# Fitting a minibinder to a bacterial RNase H domain

The surface covered by the binder is mostly helical, with strand and loop residues along its edge, and it mixes exposed hydrophobic side chains with polar and charged ones. It belongs to a bacterial RNase H type-1 domain-containing protein. All structures and binding outcomes here come from computation, not measurement.

Target sequence: MANLDKLILYTDGASLGNPGRAGIGIIIYNQNRDVIRRMTEFIGINTNNVAEYMALIYALQEALYLKAKELSCFLDSELVVKQLEGSYKVKDSKLKPLYYQIKHLENFFQKVSFSYISRDRNKEADKLAKEAAKKKRG

Starting binder, 89 residues: MAKFIVLKFDKEDIKEIVKFLRELVKLFRKASEDPSDDALEELLKELKEFREEFEKYSKLSPRAKKRMRPFIRVNREAIKELRKEVKKQ

Structure prediction before any mutation:
């Protein structure tokens, strides 16, 4: 039986313009590197940073649905990672409500970590996000 | 600081919690597209209705409802803060 207690999340948000048509891409693995989820969502006209935050919110909600205990989250936005780690202050008023949602979502888990990865290492989540932004009829 | 511990909820509680969280993020998606004072006021009205429905009709256990109330409160306060900033502009 696959163990879902510890999940690995790759997320990306993309917009076609900033702001522009925006989508999210999410891939969730178990510890054995099995793909547990691939998710996309069109999220309307939004900025890149809003899309990045939305992708993570949707991913954490799915991880909660899966009853995970510990999460390792990988994002290709160093800014967002540093904001979530507490190293950078969230000054953008549109991001603050999303930031607080993520911080509260963390309370459902034993551990949540956020790590920066290069875009080259986040290609599948990026592709899913861009496809969602392009294919969703507004 | 102490580690956060995942509280055990039965399968139906988890399902309803995630359902409500997904609806909540859809409301904030609308606000993020057009964060005007009017749009944020409407979001606060929708959030109030969401909270009232959650309290009256949710099938969640009392323990699960207790866990969800801070979600609604924290997001409401964040929207109020955003609205104040929009008004100052």

The binder meets this surface mainly through helices 2 and 4. Every swap is in the binder, and each design is made from the best design so far and compared with it.

## The long helix and its flanks

Problem 1. Binder K15 rests against target Y65, and V25 against target I57 and Y58. What does K15->R + V25->S do?

Solution. Predicted affinity increases, and both swaps are carried forward. R15 keeps the Y65 contact, while S25 hydrogen-bonds to target Q61. The binder shifts, bringing its L21 against target L105 and F108. A small polar residue may suit the Q61 amide, but neither swap is tested alone.

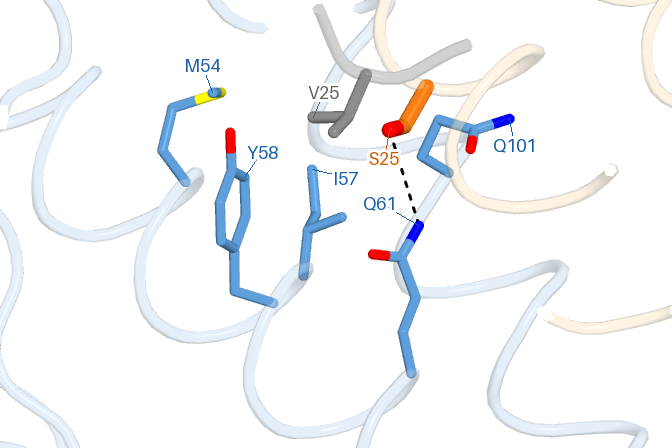
V25->S near target I57, Y58 and Q61, with the old side chain gray, the new one orange and target residues blue. The close-ups each come from a single predicted structure, whose polar contacts are dashed; the description keeps to bonds found in a majority of the models.

Problem 2. Binder S32 hydrogen-bonds to the backbone of target K94 and touches L98. How does S32->T fare?

Solution. It is predicted to be very damaging. T32 only grazes target N46 and K94, the hydrogen bond disappears and the binder moves. Threonine's extra methyl group probably hinders the hydroxyl's approach to the backbone.

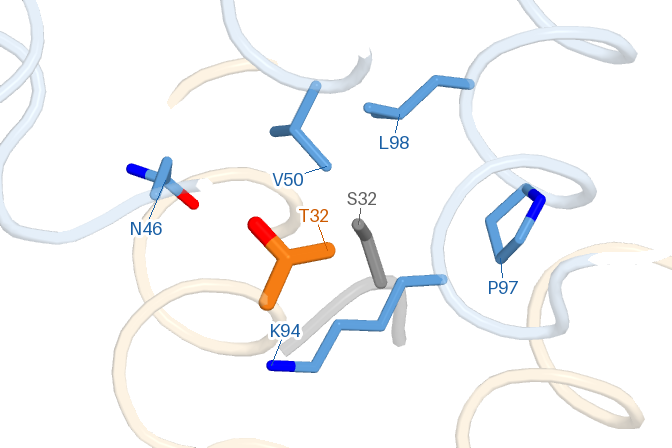
S32->T beside target N46, K94 and L98.

Problem 3. Binder L7 touches target K69, and L21 meets target Q61, L105 and F108. What follows from L7->D + L21->M?

Solution. The design ranks far lower. D7 forms a salt bridge with K69, and M21 keeps leucine's partners and adds target L64, although binder A31 leaves target P97. The contacts do not readily explain so large a drop.

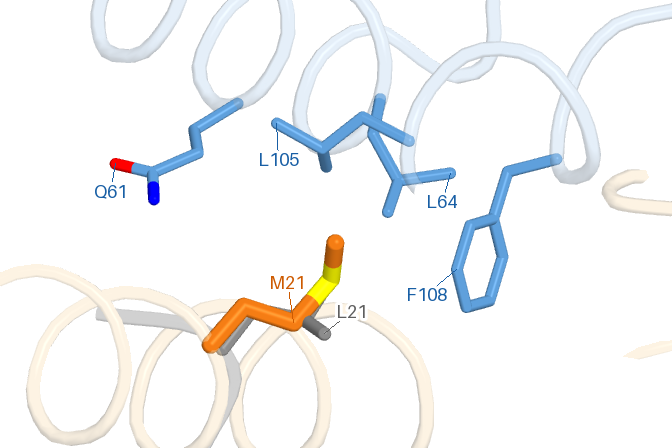
L21->M among target Q61, L64, L105 and F108.

Problem 4. Binder F4, in helix 1, just brushes target N107. What is the effect of F4->E?

Solution. Predicted affinity decreases sharply. E4 has only a faint contact with target Q110, so the interface offers little explanation. Phenylalanine may instead support the binder's own fold.

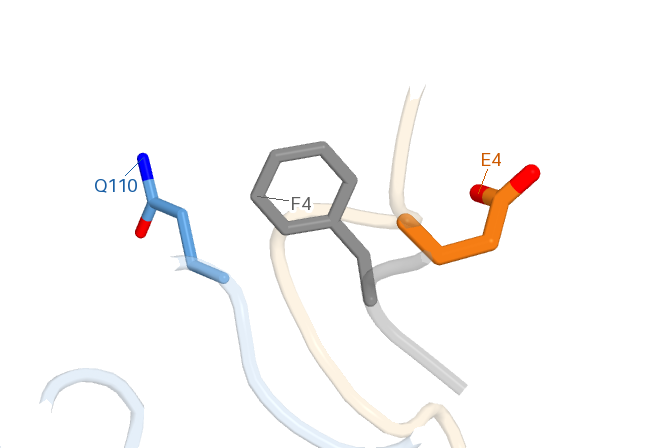
F4->E near target Q110.

## Around target H104 and Y65

Problem 5. In helix 4, binder P70 has no lasting target partner, and V74 lies against target H104. What does P70->D + V74->D do?

Solution. The pair is predicted to be tolerated, with no clear gain, and is not kept. D70 remains free and D74 still touches H104. This edge seems able to accept charge, though contacts elsewhere rearrange.

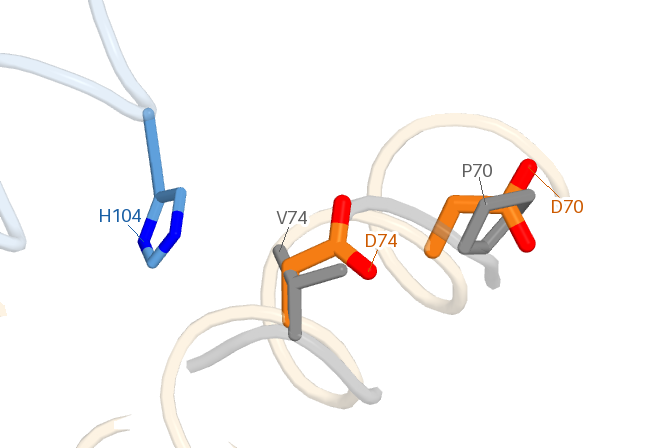
P70->D + V74->D, with target H104.

Problem 6. Binder I5 touches target F108, and V18 sits against target L64 and Y65. How does I5->Y + V18->F fare?

Solution. It is predicted to impair binding severely, and the binder cannot be placed reliably. Either aromatic ring might crowd a site that fits a smaller side chain.

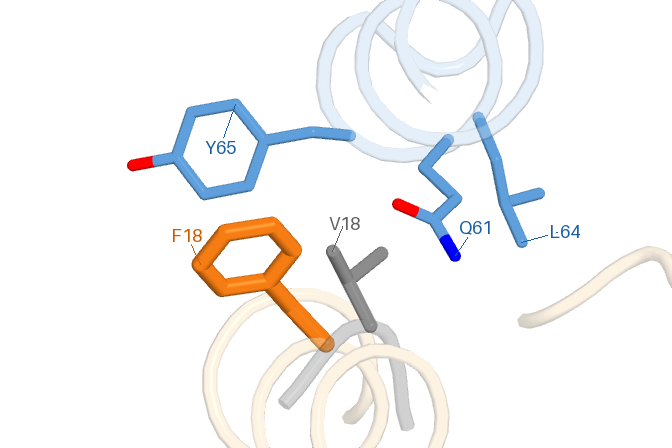
V18->F laid onto the earlier design's pose, beside target Q61, L64 and Y65.

Problem 7. Binder R15 lies against target Y65. What happens with R15->V?

Solution. This design ranks much lower. V15 scarcely reaches Y65, and binder L21 loses target F108. Lysine and arginine both reach the tyrosine ring, so side-chain length probably matters here.

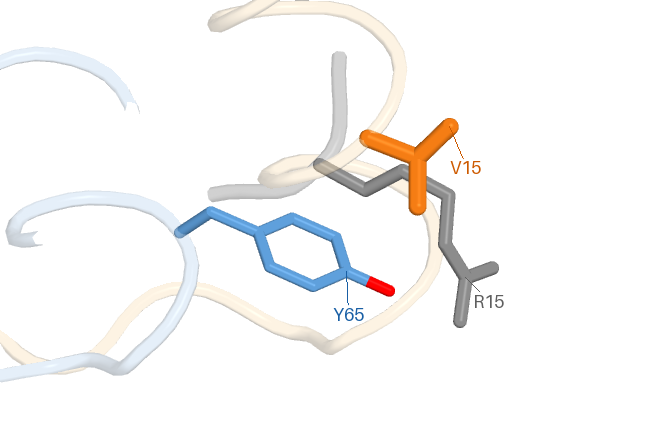
R15->V next to target Y65.

## Around target K94 and P97

Problem 8. Binder F28 contacts target P97 and Q101. What does F28->A do?

Solution. The swap is predicted to be advantageous and is carried forward. A28 keeps both partners. Binder L24 now reaches Q101, and binder F9 and I17 meet target F108. Removing the ring probably lets helix 2 settle more snugly.

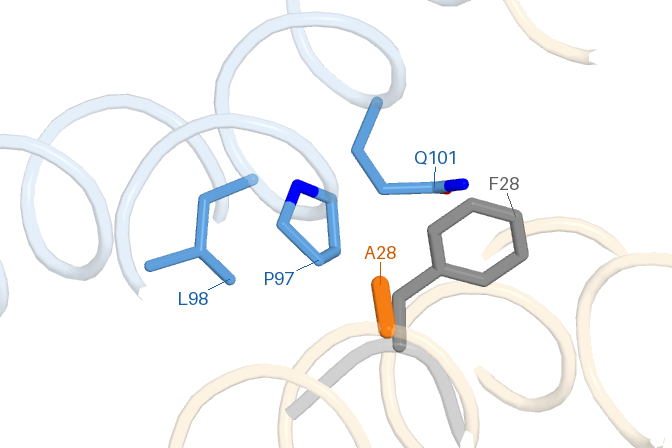
F28->A beside target P97, L98 and Q101.

Problem 9. Binder L21 touches target L105 and F108. Binder R29 touches target I43 and M54 and hydrogen-bonds to Y58 and the I43 backbone. What follows from L21->Y + R29->F?

Solution. Predicted affinity is essentially unchanged, so neither swap is kept. Y21 adds target H104, while F29 gives up the hydrogen bonds and lies against target M54 and L98. New aromatic packing may offset the lost polar contacts.

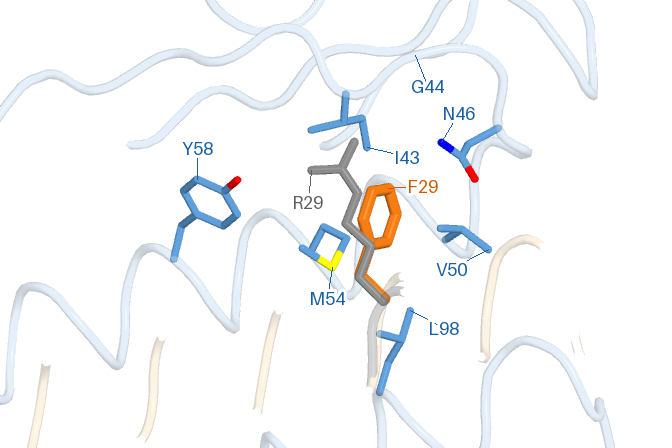
R29->F near target I43, M54, Y58 and L98.

Problem 10. With A28 in place, binder S32 hydrogen-bonds to target K94 through both its side chain and its backbone, and touches L98. How does S32->T fare here?

Solution. Predicted affinity again decreases steeply. T32 touches K94 but loses the hydrogen bonds and L98. The site appears too tight for a branched side chain with either residue at position 28.

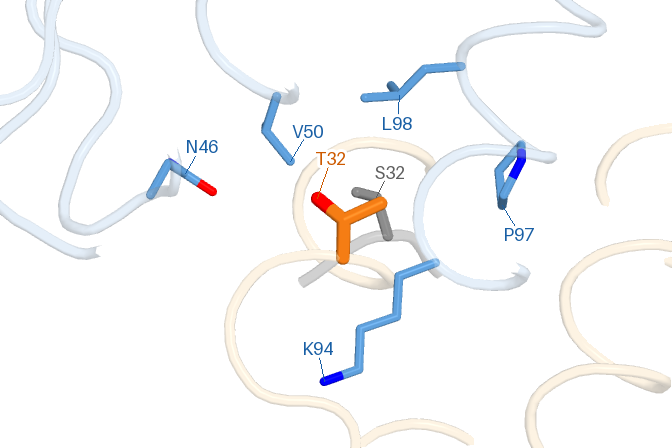
S32->T near target K94, P97 and L98.

Problem 11. Binder E33 grazes target I43, N46 and K94, and the loop residue P35 grazes K94. What does E33->H + P35->V do?

Solution. The pair is predicted to be highly damaging, and no dependable binding geometry emerges. Losing proline might loosen the loop just beyond binder S32, but the histidine could also contribute.

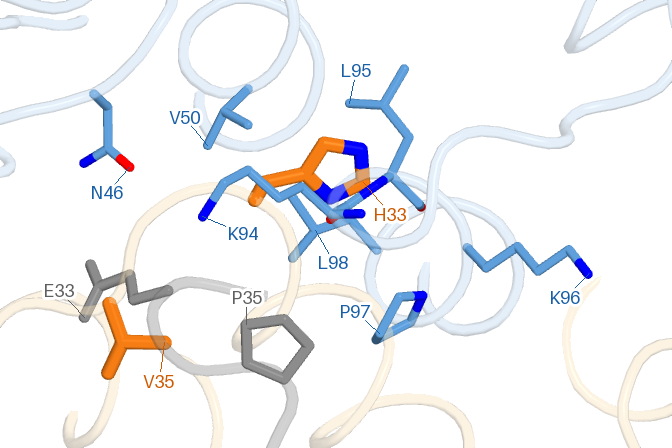
E33->H + P35->V laid onto the earlier design's pose, near target N46, K94 and P97.

Problem 12. Binder F4 now has no stable target contact, and S32 holds target K94 and L98. What is the effect of F4->Y + S32->T?

Solution. The design ranks far lower. Y4 reaches target F109 and Q110. T32 touches target V50, K94 and L98 but makes no hydrogen bond to K94. That loss recurs with every threonine at this position and is the likely cause, leaving tyrosine's own effect unknown.

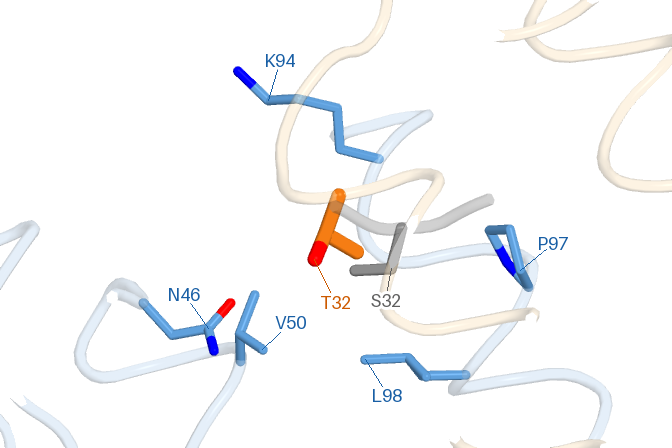
S32->T among target V50, K94 and L98.

Problem 13. Binder A2 has no regular target partner, and P35 lightly touches target K94. How does A2->E + P35->V fare?

Solution. It is predicted to impair binding greatly, and the binder's placement becomes uncertain. Both designs containing V35 behave this way, which points toward a structural role for proline without isolating it.

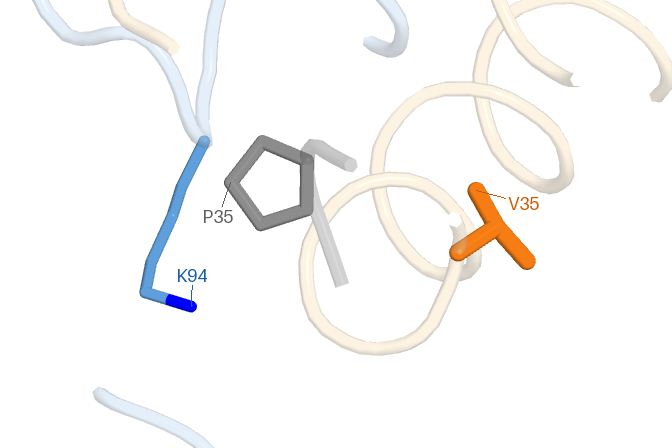
P35->V laid onto the earlier design's pose, beside target K94.

Problem 14. Binder E33 skims target I43, N46 and K94, while N75 skims target H104. What follows from E33->H + N75->T?

Solution. Predicted affinity decreases substantially. H33 hydrogen-bonds to the backbone of target I45, and T75 to target Q101. However, the binder shifts, losing the backbone bond from its S32 to K94 and the contact of its L21 with target F108. The new bonds may come at the expense of a better overall fit.

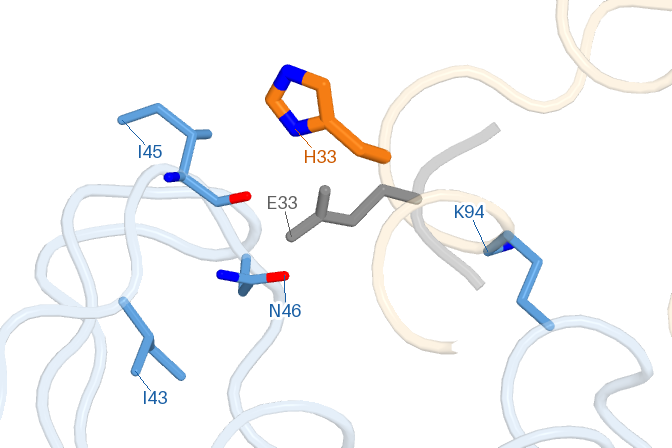
E33->H near target I43, I45, N46 and K94.

## Around target F108

Problem 15. Binder V18 rests against target L64 and Y65, and F71 against target N107 and F108. What does V18->I + F71->W do?

Solution. The combination is predicted to be severely damaging, with no trustworthy model of the complex. Both swaps add bulk at existing contacts, so crowding at either is plausible.

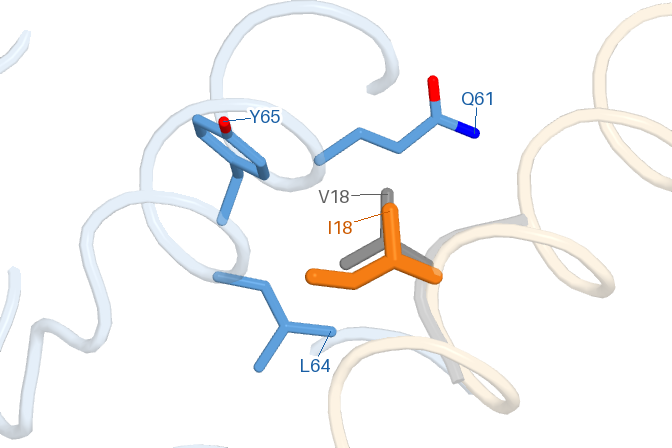
V18->I beside target Q61, L64 and Y65.

Problem 16. Binder R67 makes no persistent contact in the best design so far. What happens with R67->L?

Solution. The design ranks lower. L67 reaches target F108, but the binder moves: its F9 leaves F108, its L21 leaves target L105, and its R22 loses a salt bridge with target E62. The added hydrophobic contact seems to displace more useful ones.

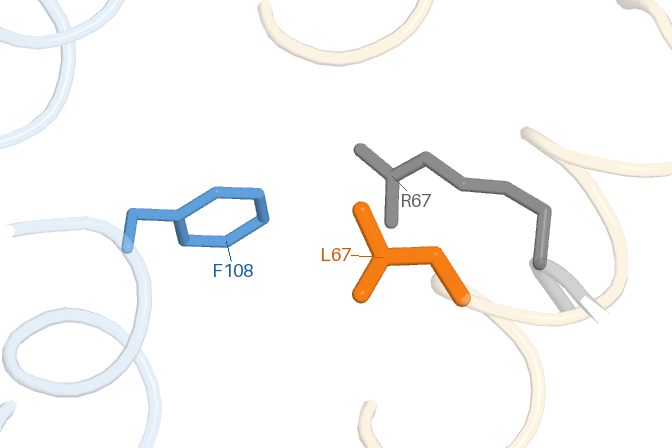
R67->L near target F108, with the old binder laid onto the new pose.

Problem 17. Binder R29 engages target I43, M54 and Y58, and F71 touches target N107 and F108. How does R29->L + F71->H fare?

Solution. It is predicted to impair binding heavily. L29 retains only M54, H71 has no lasting partner, and binder F9 and I17 leave F108 as the pose changes. F29 also lacks arginine's hydrogen bonds yet appears in a tolerated design, so leucine's smaller surface or the disrupted F108 cluster may matter more.

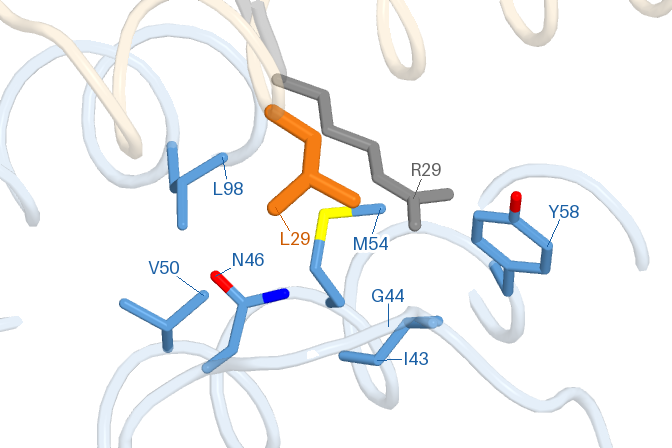
R29->L near target I43, M54 and Y58.

## What this target wants

The best design overall is design 8, carrying K15->R + V25->S + F28->A. It ranks far higher than the starting binder, and its interface is predicted with confidence.

Final sequence: MAKFIVLKFDKEDIREIVKFLRELSKLARKASEDPSDDALEELLKELKEFREEFEKYSKLSPRAKKRMRPFIRVNREAIKELRKEVKKQ

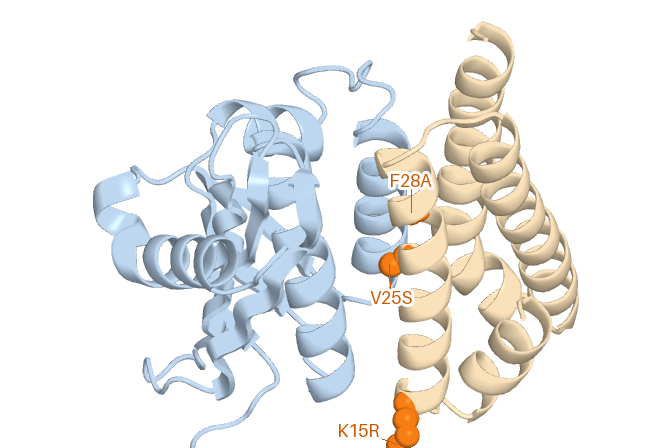
The final complex, with the target pale blue, the binder pale orange and side chains that differ from the start as orange spheres.

The predictions favor hydrophobic cover for target F108 from binder F9, I17, L21 and F71, and for target L64 from binder I14 and V18. Near target Y65, they favor a long side chain at binder position 15.

Further along helix 2, they favor small residues: S25 bonding to target Q61 and Q101, A28 against target P97, and unbranched S32 bonding to the backbone of target K94. The favored model also has salt bridges from binder R22 to target E62 and from binder E81 and E85 to target K96, though no swap tests these directly. Binder R29 links target I43, M54 and Y58, and an aromatic alternative is tolerated alongside Y21.

The predictions argue against binder swaps to threonine at 32, valine at 15, glutamate at 4 and leucine at 67, or a return to phenylalanine at 28. On the weaker evidence of paired swaps, they also disfavor enlarging V18 or replacing P35 or F71. Above all, they favor preserving the close fit of helix 2 over adding contacts at its edges.